# A helical minibinder on a family 19 glycoside hydrolase

The surface covered by the starting minibinder was a patchwork of helices and loops, with aromatic side chains, charged groups and exposed backbone lying close together. It belonged to a glycoside hydrolase family 19 protein from Sphingomonadaceae, possibly a single domain of that protein.

Target sequence: MSGFQKLMDAATAAFNRVAPVKRDYTPEPQYPRLIAMIDVDLLRVACPERTREQLEPWVEPIRKACQRFGIDNVRRIAGFISQMAHESSLIPGREENLNYSAKRLTQVWPSRFPNIAAAEPYARNPEKLANRVYANRMGNGPENSGDGWKFRGVGPGQLTGRDNMTRFAKAMGLTVDQALAFIRTIEGGVMSFAWFWSVNDLNRLADTPGVTDETRRINGGTHGLADRKARFDRTVAALLARGA

Starting binder sequence: MKALEDVAEFLNRLWWRRKAIASDLMEKIEKKIEAGDLNLKDDLEEIKRRLKEAGLDYDKEIEELKRKFEE

Computed backbone of the complex, before any changes:
């Protein structure tokens, strides 16, 4: 068993121990009516690129996260699921891909890499790049600390930076190392996206009409807007057809 | 002083969605501060232009930052 797998197992166990006392919304009582409507068929509507077998393990984690963070009406549930599906295709443990060409580095970080020669030492070298471009950002240490690589984007929301992981770990009752392992699991990934949703006040945005303006503000522009809306609309329709 | 805090908050929120461009813009601002070259009106306009080229629509947020700076 790898050291990483040991951390993942410990994070799952620690999460379960930390949560039991304040689990009024735990599965022993049934979930609220609309949250209980979340099942594999609803997830298939939001995320048709995955099979039922691939989606089944996401059902219970999504129900738990929705209950914990008050994601409990049609718009909130559909918004949460559709945005997470767009970001990740509900594939667990996604890590940031930092394998850039020198040319691409000058386009993405023109202040750091103003020309090909400046970019060349970092081209096709994800770890070296991460440690350079994320050094001293968001609580990361200097370039030689390795923090840029250690705290690179991970999970469905691509949580990045030592400070953000520390805040997530605190919200989960985990150490930072436990949170790094936990976020790579299905349950941890879902919980991290729900935590992100909560910290960014997305329940309030989901409750408002005018989907276009809210969606643009949430996702920062034109990236995937049509896909996010299509997933959202299908998920809303499926919930309403079930009596929501 | 308040204007720089508002810009830092904006860049921290941008980090959540687009950390690569956010990290480069943070470096740009830090370099301008160190060189004594920071002009928030002009630099916010350039930031807005660069975000637009990356397909990001932050025009409202940038204009709000510019208004607060002028006050």
């Amino acid at each position: 068993m790898s050291g990483f797998q040991k951390l993942m197992d410990a994070a799952t166990a620690a999460f379960n121990r930390v949560a039991p006392v304040k689990r009024d919304y735990t599965p022993e009582p049934q979930y609220p009516r609309l949250i209980a409507m979340i099942d594999v068929d609803l997830l298939r509507v939001a995320c048709p690129e995955r099979t039922r077998e691939q989606l089944e393990p996401w059902v219970e984690p999504i129900r738990k996260a929705c209950q914990r963070f008050g994601i409990d009406n049609v718009r909130r549930i559909a918004g949460f699921i559709s945005q997470m599906a767009h970001e990740s295709s509900l594939i667990p443990g996604r890590e940031e891909n930092l394998n850039y060409s020198a040319k691409r580095l000058t386009q993405v970080w023109p202040s750091r890499f103003p020309n090909i020669a400046a970019a060349e030492p970092y081209a096709r070298n994800p770890e070296k790049l991460a440690n350079r471009v994320y050094a001293n950002r968001m609580g990361n240490g200097p370039e030689n600390s390795g923090d840029g690589w250690k705290f690179r984007g991970v999970g469905p929301g691509q949580l990045t930076g030592r400070d953000n992981m520390t805040r997530f770990a605190k919200a989960m009752g985990l150490t930072v190392d436990q949170a790094l392992a936990f976020i790579r699991t299905i349950e941890g990934g879902v919980m991290s996206f729900a935590w992100f949703w909560s910290v960014n006040d997305l329940n309030r945005l989901a409750d408002t009409p005018g989907v276009t303006d809210e969606t643009r503000r949430i996702n920062g522009g034109t990236h995937g807007l049509a896909d996010r809306k299509a997933r959202f609309d299908r998920t809303v329709a499926a919930l309403l057809a079930r009596g929501a | 002083m308040k204007a720089l805090e508002d810009v830092a908050e904006f860049l921290n929120r941008l980090w959540w969605r687009r950390k690569a461009i956010a990290s480069d813009l943070m470096e740009k601002i830090e370099k301008k501060i160190e060189a004594g070259d920071l002009n928030l009106k002009d630099d916010l306009e350039e930031i807005k232009r660069r975000l637009k080229e990356a397909g990001l629509d932050y025009d409202k947020e940038i204009e709000e930052l510019k208004r607060k700076f002028e006050e």

Each candidate carried several binder edits and was compared with the working design, the best found up to that point. However plausible, the structures and binding effects were all computed, and none was measured.

## 1. Candidate R18D/L56F

Swapping in R18D/L56F was predicted to leave a far weaker binder. In the binder's loops, Arg18 had grazed target Asn219 and His223, and Leu56 had rested on target Gly220. The candidate had no reliable pose, so neither the reversed charge nor the bulkier ring could be singled out.

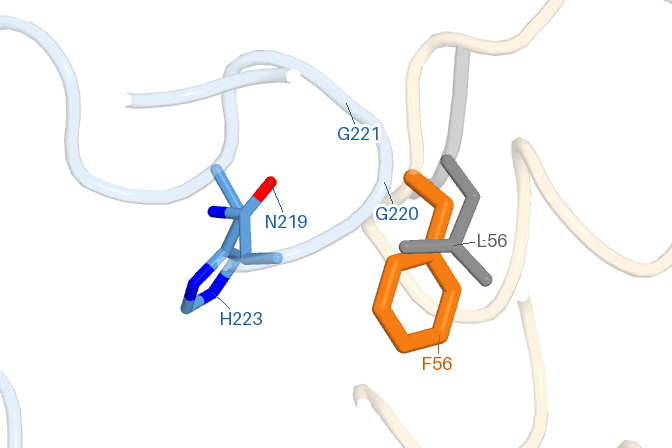
The L56F edit near target Asn219, Gly220 and His223, with the old side chain gray, the new one orange and target residues blue. Only one of the repeated predictions is pictured each time, with dashes for its possible hydrogen bonds; the text goes by what most predictions agree on, which may be fewer bonds.

## 2. Candidate E30D/D57K

Following E30D/D57K, the complex showed severely impaired binding in the prediction. Binder Glu30, on helix 2, had formed a salt bridge with target Arg137, and the binder's loop residue Asp57 another with target Arg216. Shortening one acid and reversing the other's charge may have disrupted both pairs, although no dependable pose emerged to confirm it.

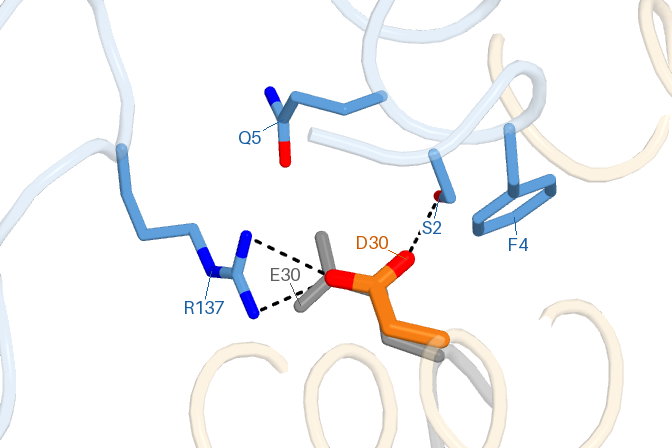
The E30D edit with target Phe4, Gln5 and Arg137.

## 3. Candidate K19Y/A20M

The sequence containing K19Y/A20M was predicted to bind much more loosely. Early in binder helix 2, Lys19 had paired with target Glu96 and lain against Tyr134 and Thr160, while binder Ala20 packed on target Trp109 and hydrogen-bonded to it through its backbone. The larger replacements possibly crowded this close approach, but their placement remained unresolved.

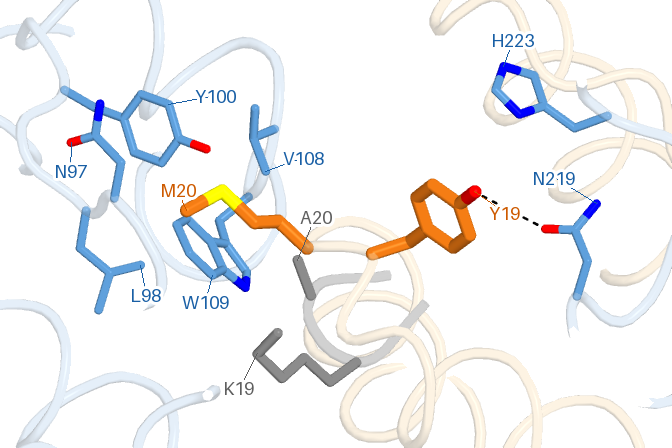
The K19Y/A20M edits with target Tyr100, Val108 and Trp109.

## 4. Candidate R17E/E27N

The R17E/E27N variant probably bound far worse, by computation, and found no convincing pose. Binder Arg17, on helix 1, had contacted target Asn219, and binder Glu27, on helix 2, had lain against target Arg112. The pair may have failed electrostatically, placing an acid near target Glu87 while removing one beside Arg112.

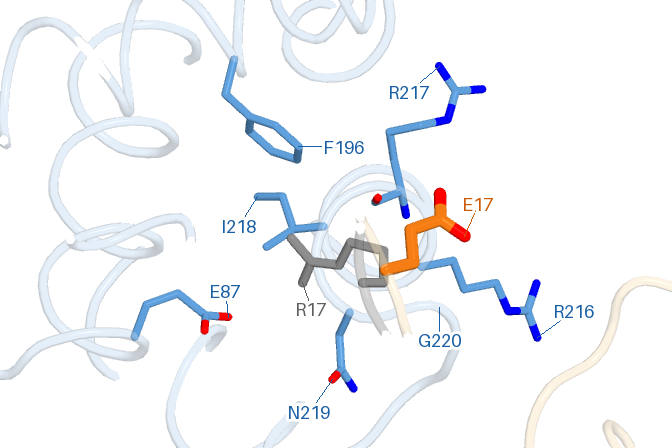
The R17E edit with target Glu87, Ile218 and Asn219.

## 5. Candidate M26D/D57Y

Of the working design and the M26D/D57Y variant, the better predicted binder was the working design, by a wide margin. Binder Met26, on helix 2, had packed against target Arg137. Aspartate offered a complementary charge but little nonpolar surface, while tyrosine could not reproduce binder Asp57's salt bridge to target Arg216. With the pose uncertain, either could have been responsible.

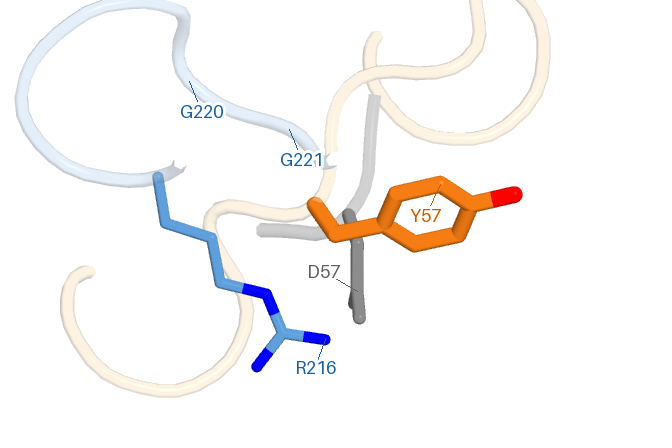
The D57Y edit with target Arg216, Gly220 and Gly221.

## 6. Candidate W15F/E61W

Swapping in W15F/E61W gave a much weaker binder in the model, with no trustworthy pose. Binder Trp15, on helix 1, had nestled among target Tyr134, Arg137, Met138 and Thr160, hydrogen-bonding to the last one's backbone. Phenylalanine is smaller and lacks the indole NH. Binder Glu61, on helix 4, had no steady contact, making the loss of Trp15 the likelier, though unproven, cause.

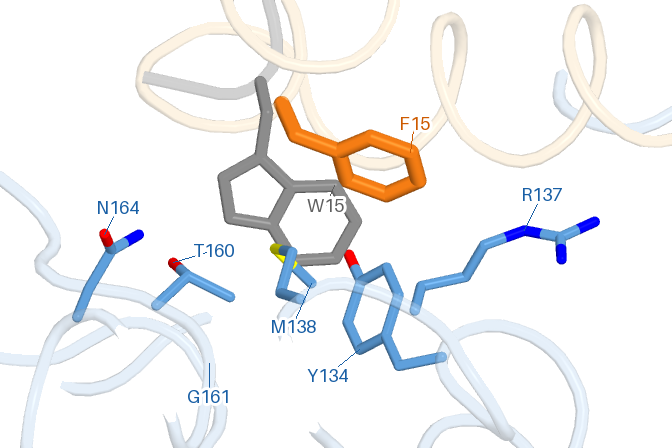
The W15F edit with target Tyr134, Arg137, Met138 and Thr160.

## 7. Candidate K19P/E27D

Following K19P/E27D, the complex showed improved predicted binding. Binder Pro19 gave up the salt bridge to target Glu96 but still packed on Tyr134 and Thr160; proline is often well tolerated at the start of a helix. Binder Asp27 formed salt bridges with target Arg112 and Arg137, where the longer glutamate had only leaned on Arg112.

The backbone of binder Ala20 also gained a hydrogen bond to target Tyr134, while binder Leu56 left target Gly220. Both edits entered the working design.

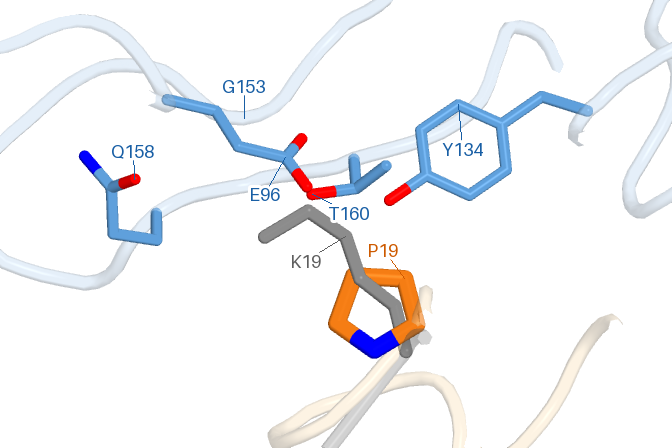
The K19P edit with target Glu96, Tyr134 and Thr160.

## 8. Candidate R13K/Y58R

The sequence containing R13K/Y58R bound with about the same computed tightness. On binder helix 1, Arg13 had sat near the like-charged target Arg217, whereas lysine made no steady contact. In the binder's loop, Arg58 reproduced Tyr58's packing and hydrogen bond at target Gly220, suggesting that this backbone could accept quite different partners. Neither edit was kept.

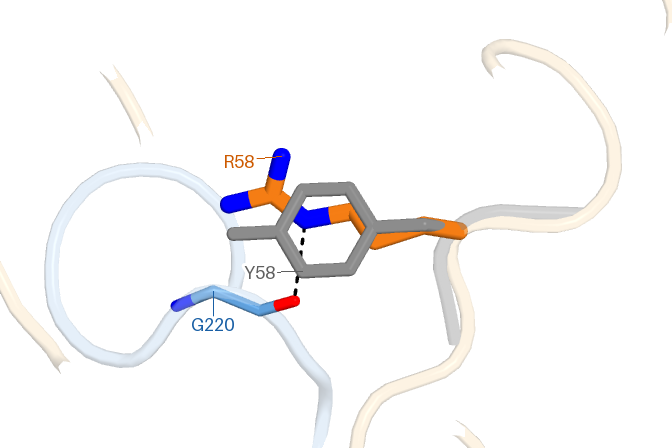
The Y58R edit with target Gly220, the old binder overlaid on the new pose.

## 9. Candidate R18Y/D24S

The R18Y/D24S variant probably bound better, according to the model. Binder Tyr18 hydrogen-bonded to target His223, where arginine had merely brushed Asn219. On binder helix 2, Ser24 stayed against target Trp109 but exchanged aspartate's hydrogen bonds to Ser111 and Arg112 for one to the Val108 backbone. A small hydroxyl group plausibly suited this loop.

Binder Glu61 also reached the backbone of target Thr222, while binder Lys31 lost its bond to target Ser111. The pair was carried forward, with the credit undivided.

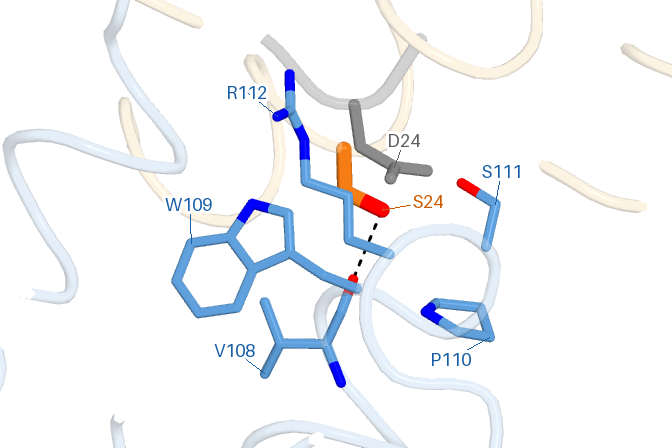
The D24S edit with target Val108, Trp109, Ser111 and Arg112.

## 10. Candidate R13M/R50G

Between the working design and the R13M/R50G variant, the prediction strongly favored the working design. Binder Arg13 had by now hydrogen-bonded to the backbone of target Arg217, which methionine only grazed. On binder helix 3, Arg50 had bonded to the backbone of target Val108 and packed on Pro110. Glycine did neither, and also tends to loosen helices. New backbone bonds elsewhere evidently did not compensate.

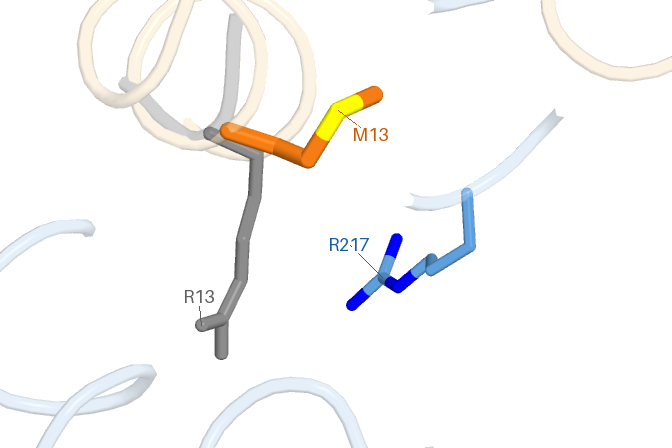
The R13M edit with target Arg217, the old binder overlaid on the new pose.

## 11. Candidate P19L/E30Q

Swapping in P19L/E30Q was expected to leave a far weaker binder, and no clear pose was found. Leucine replaced binder Pro19's compact ring against target Tyr134 and Thr160. Glutamine preserved the length of binder Glu30 but removed the charge that paired with target Arg137. Together with candidate 2, this hinted that position 30 needed both reach and charge, though neither test isolated it.

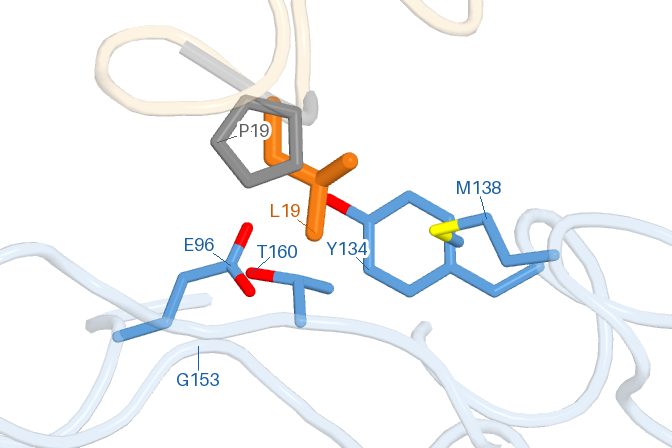
The P19L edit with target Glu96, Tyr134 and Thr160.

## 12. Candidate W16Q/R17K/K28M/R50Y

Following W16Q/R17K/K28M/R50Y, the modelled complex showed improved binding. On binder helix 1, Trp16 had packed on target Leu159, Asn164 and Phe196; the smaller, polar Gln16 hydrogen-bonded to Asn164 and packed on target Phe15. Binder Lys17 kept the salt bridge that arginine had by then formed with target Glu87, despite lying near the like-charged Arg228.

Binder Tyr50 preserved the bond to target Val108's backbone, and binder Met28, on helix 2, only skimmed target Ser111. Elsewhere, binder Leu4 gained contact with target Phe4 and Leu7, so some benefit may have come from closer packing on that helix. All four edits were retained.

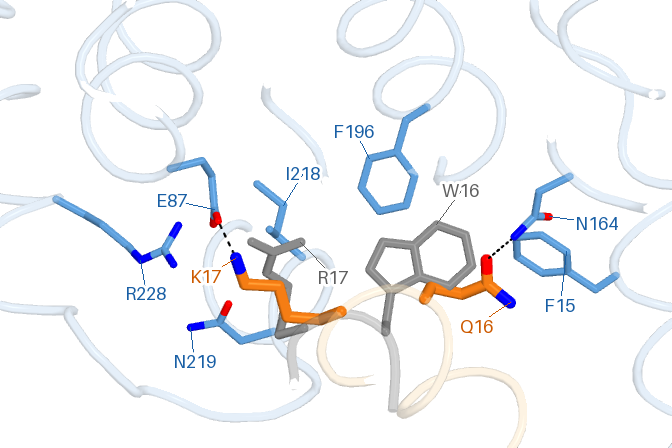
The W16Q/R17K edits with target Phe15, Glu87, Asn164 and Arg228.

## 13. Candidate L11Q/N12S

The sequence containing L11Q/N12S bound far more loosely in the prediction. On binder helix 1, Leu11 had packed on target Phe4 and Met8, while Asn12 touched target Ala11 and Met138 and hydrogen-bonded to Thr12. Neither replacement held a steady contact, and binder Leu4 and Ala8 lost packing too. Glutamine was presumably too polar for this patch, or serine too short, or both.

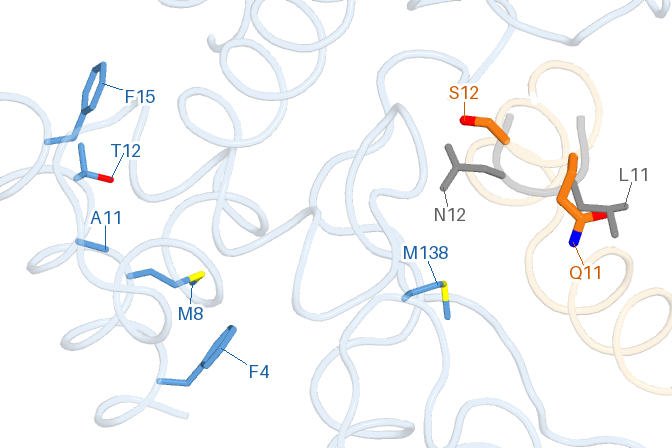
The L11Q/N12S edits with target Phe4, Met8, Ala11, Thr12 and Met138.

## 14. Candidate A8W/E9K

The A8W/E9K variant probably bound worse, as modelled. Binder Ala8, on helix 1, had fitted against target Leu7 and Met8, whereas tryptophan only brushed target Arg137. Binder Lys9 lost glutamate's faint contact with target Ala11. Binder Leu4 and Leu11 also lost packing, suggesting that the large ring held the helices apart.

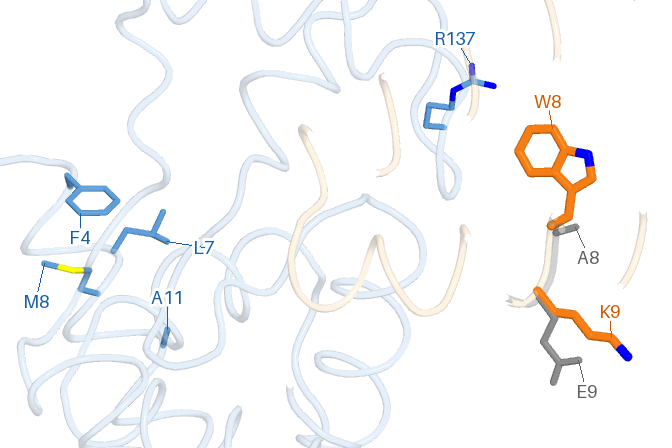
The A8W/E9K edits with target Leu7, Met8, Ala11 and Arg137.

## 15. Candidate P19M/D27S

Of the working design and the P19M/D27S variant, the former was by far the better predicted binder; the latter had no settled pose. Methionine replaced binder Pro19 against target Tyr134 and Thr160, and serine removed the charge with which binder Asp27 engaged target Arg112 and Arg137. Either could have mattered, though both candidates with a neutral residue at position 27 had now fared badly.

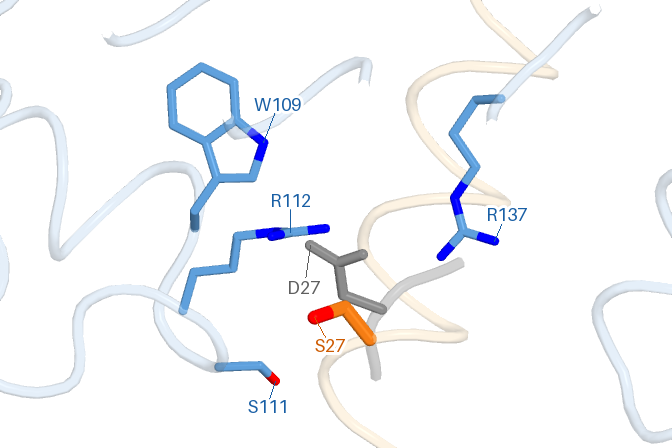
The D27S edit with target Arg112 and Arg137, the variant overlaid on the earlier design's pose.

## 16. Candidate E9N/I33L

Swapping in E9N/I33L left an about equally good predicted binder. Binder Asn9 grazed target Ala11 as glutamate had, and binder Leu33, on helix 2, packed on target Phe4 as isoleucine had. One position seemed peripheral, and the other content with either aliphatic shape. The working design was unchanged.

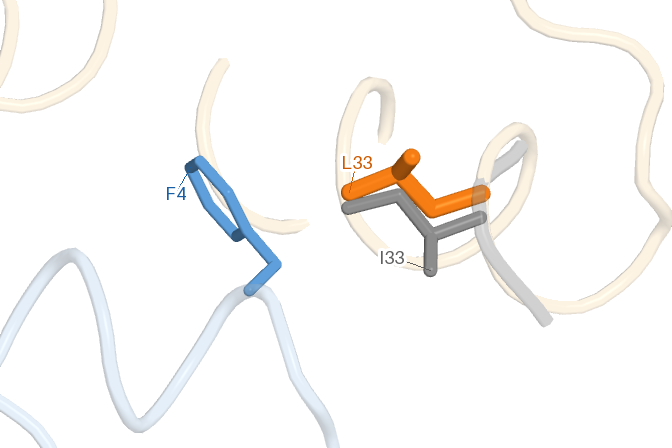
The I33L edit with target Phe4.

## 17. Candidate Y50I/D57N

Following Y50I/D57N, the complex showed greatly impaired binding in the model. Isoleucine could not supply binder Tyr50's hydrogen bond to target Val108's backbone and made no steady contact. Binder Asp57 had only skimmed target Thr222, and asparagine lost even that; binder Tyr58 also lost packing on target Asn219. The missing donor at position 50 was a plausible cause, although every candidate that altered Asp57 had also suffered.

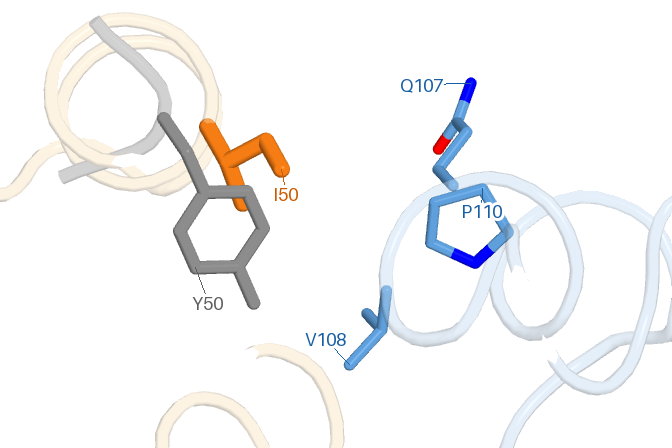
The Y50I edit with target Gln107, Val108 and Pro110.

## What the target favored

The best design was candidate 12, which carried W16Q/R17K/R18Y/K19P/D24S/E27D/K28M/R50Y. It was predicted to bind far better than the starting design, through a confidently modelled interface.

Final binder sequence: MKALEDVAEFLNRLWQKYPAIASSLMDMIEKKIEAGDLNLKDDLEEIKRYLKEAGLDYDKEIEELKRKFEE

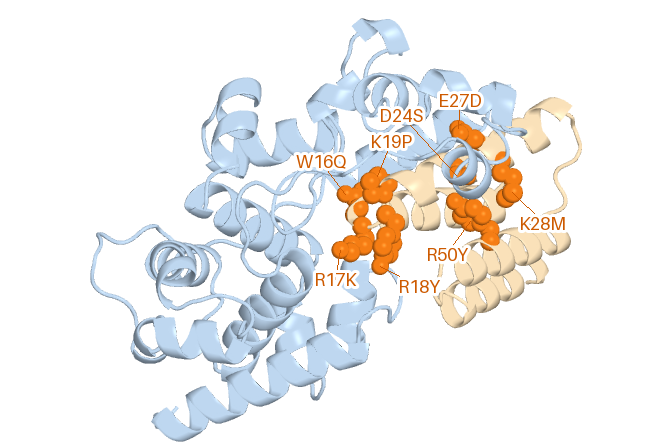
The final complex, with the target pale blue, the binder pale orange and side chains differing from the start as orange spheres.

Because edits always came in groups, the preferences at single positions remained inferences. At the center, the predictions favored binder Trp15 among target Tyr134, Arg137, Met138 and Thr160, with a compact Pro19 nearby and small Ala20 and Ser24 against target Trp109. The target's nonpolar patch of Phe4, Leu7 and Met8 called for hydrophobic side chains at binder positions 4, 11, 26, 29 and 33, and a small one at position 8.

Around these, the favored charges were binder Asp27 and Glu30 facing the target's Arg112 and Arg137, and a basic residue at position 17 facing target Glu87. Favored hydrogen bonds joined binder Asn12 to target Thr12, binder Gln16 to target Asn164, and a long donor at position 50, tyrosine or arginine, to target Val108's backbone. Binder position 58 accepted either of those residues against target Gly220.

The predictions argued against added bulk at binder positions 8 and 20, replacing Pro19 with leucine or methionine, shrinking Trp15 or Asn12, and making positions 11 or 26 polar. They also disfavored acids at 17 and 18, loss of the donor at 50, and removal of the acids at 27, 30 or 57, although the final contacts did not explain the last of these.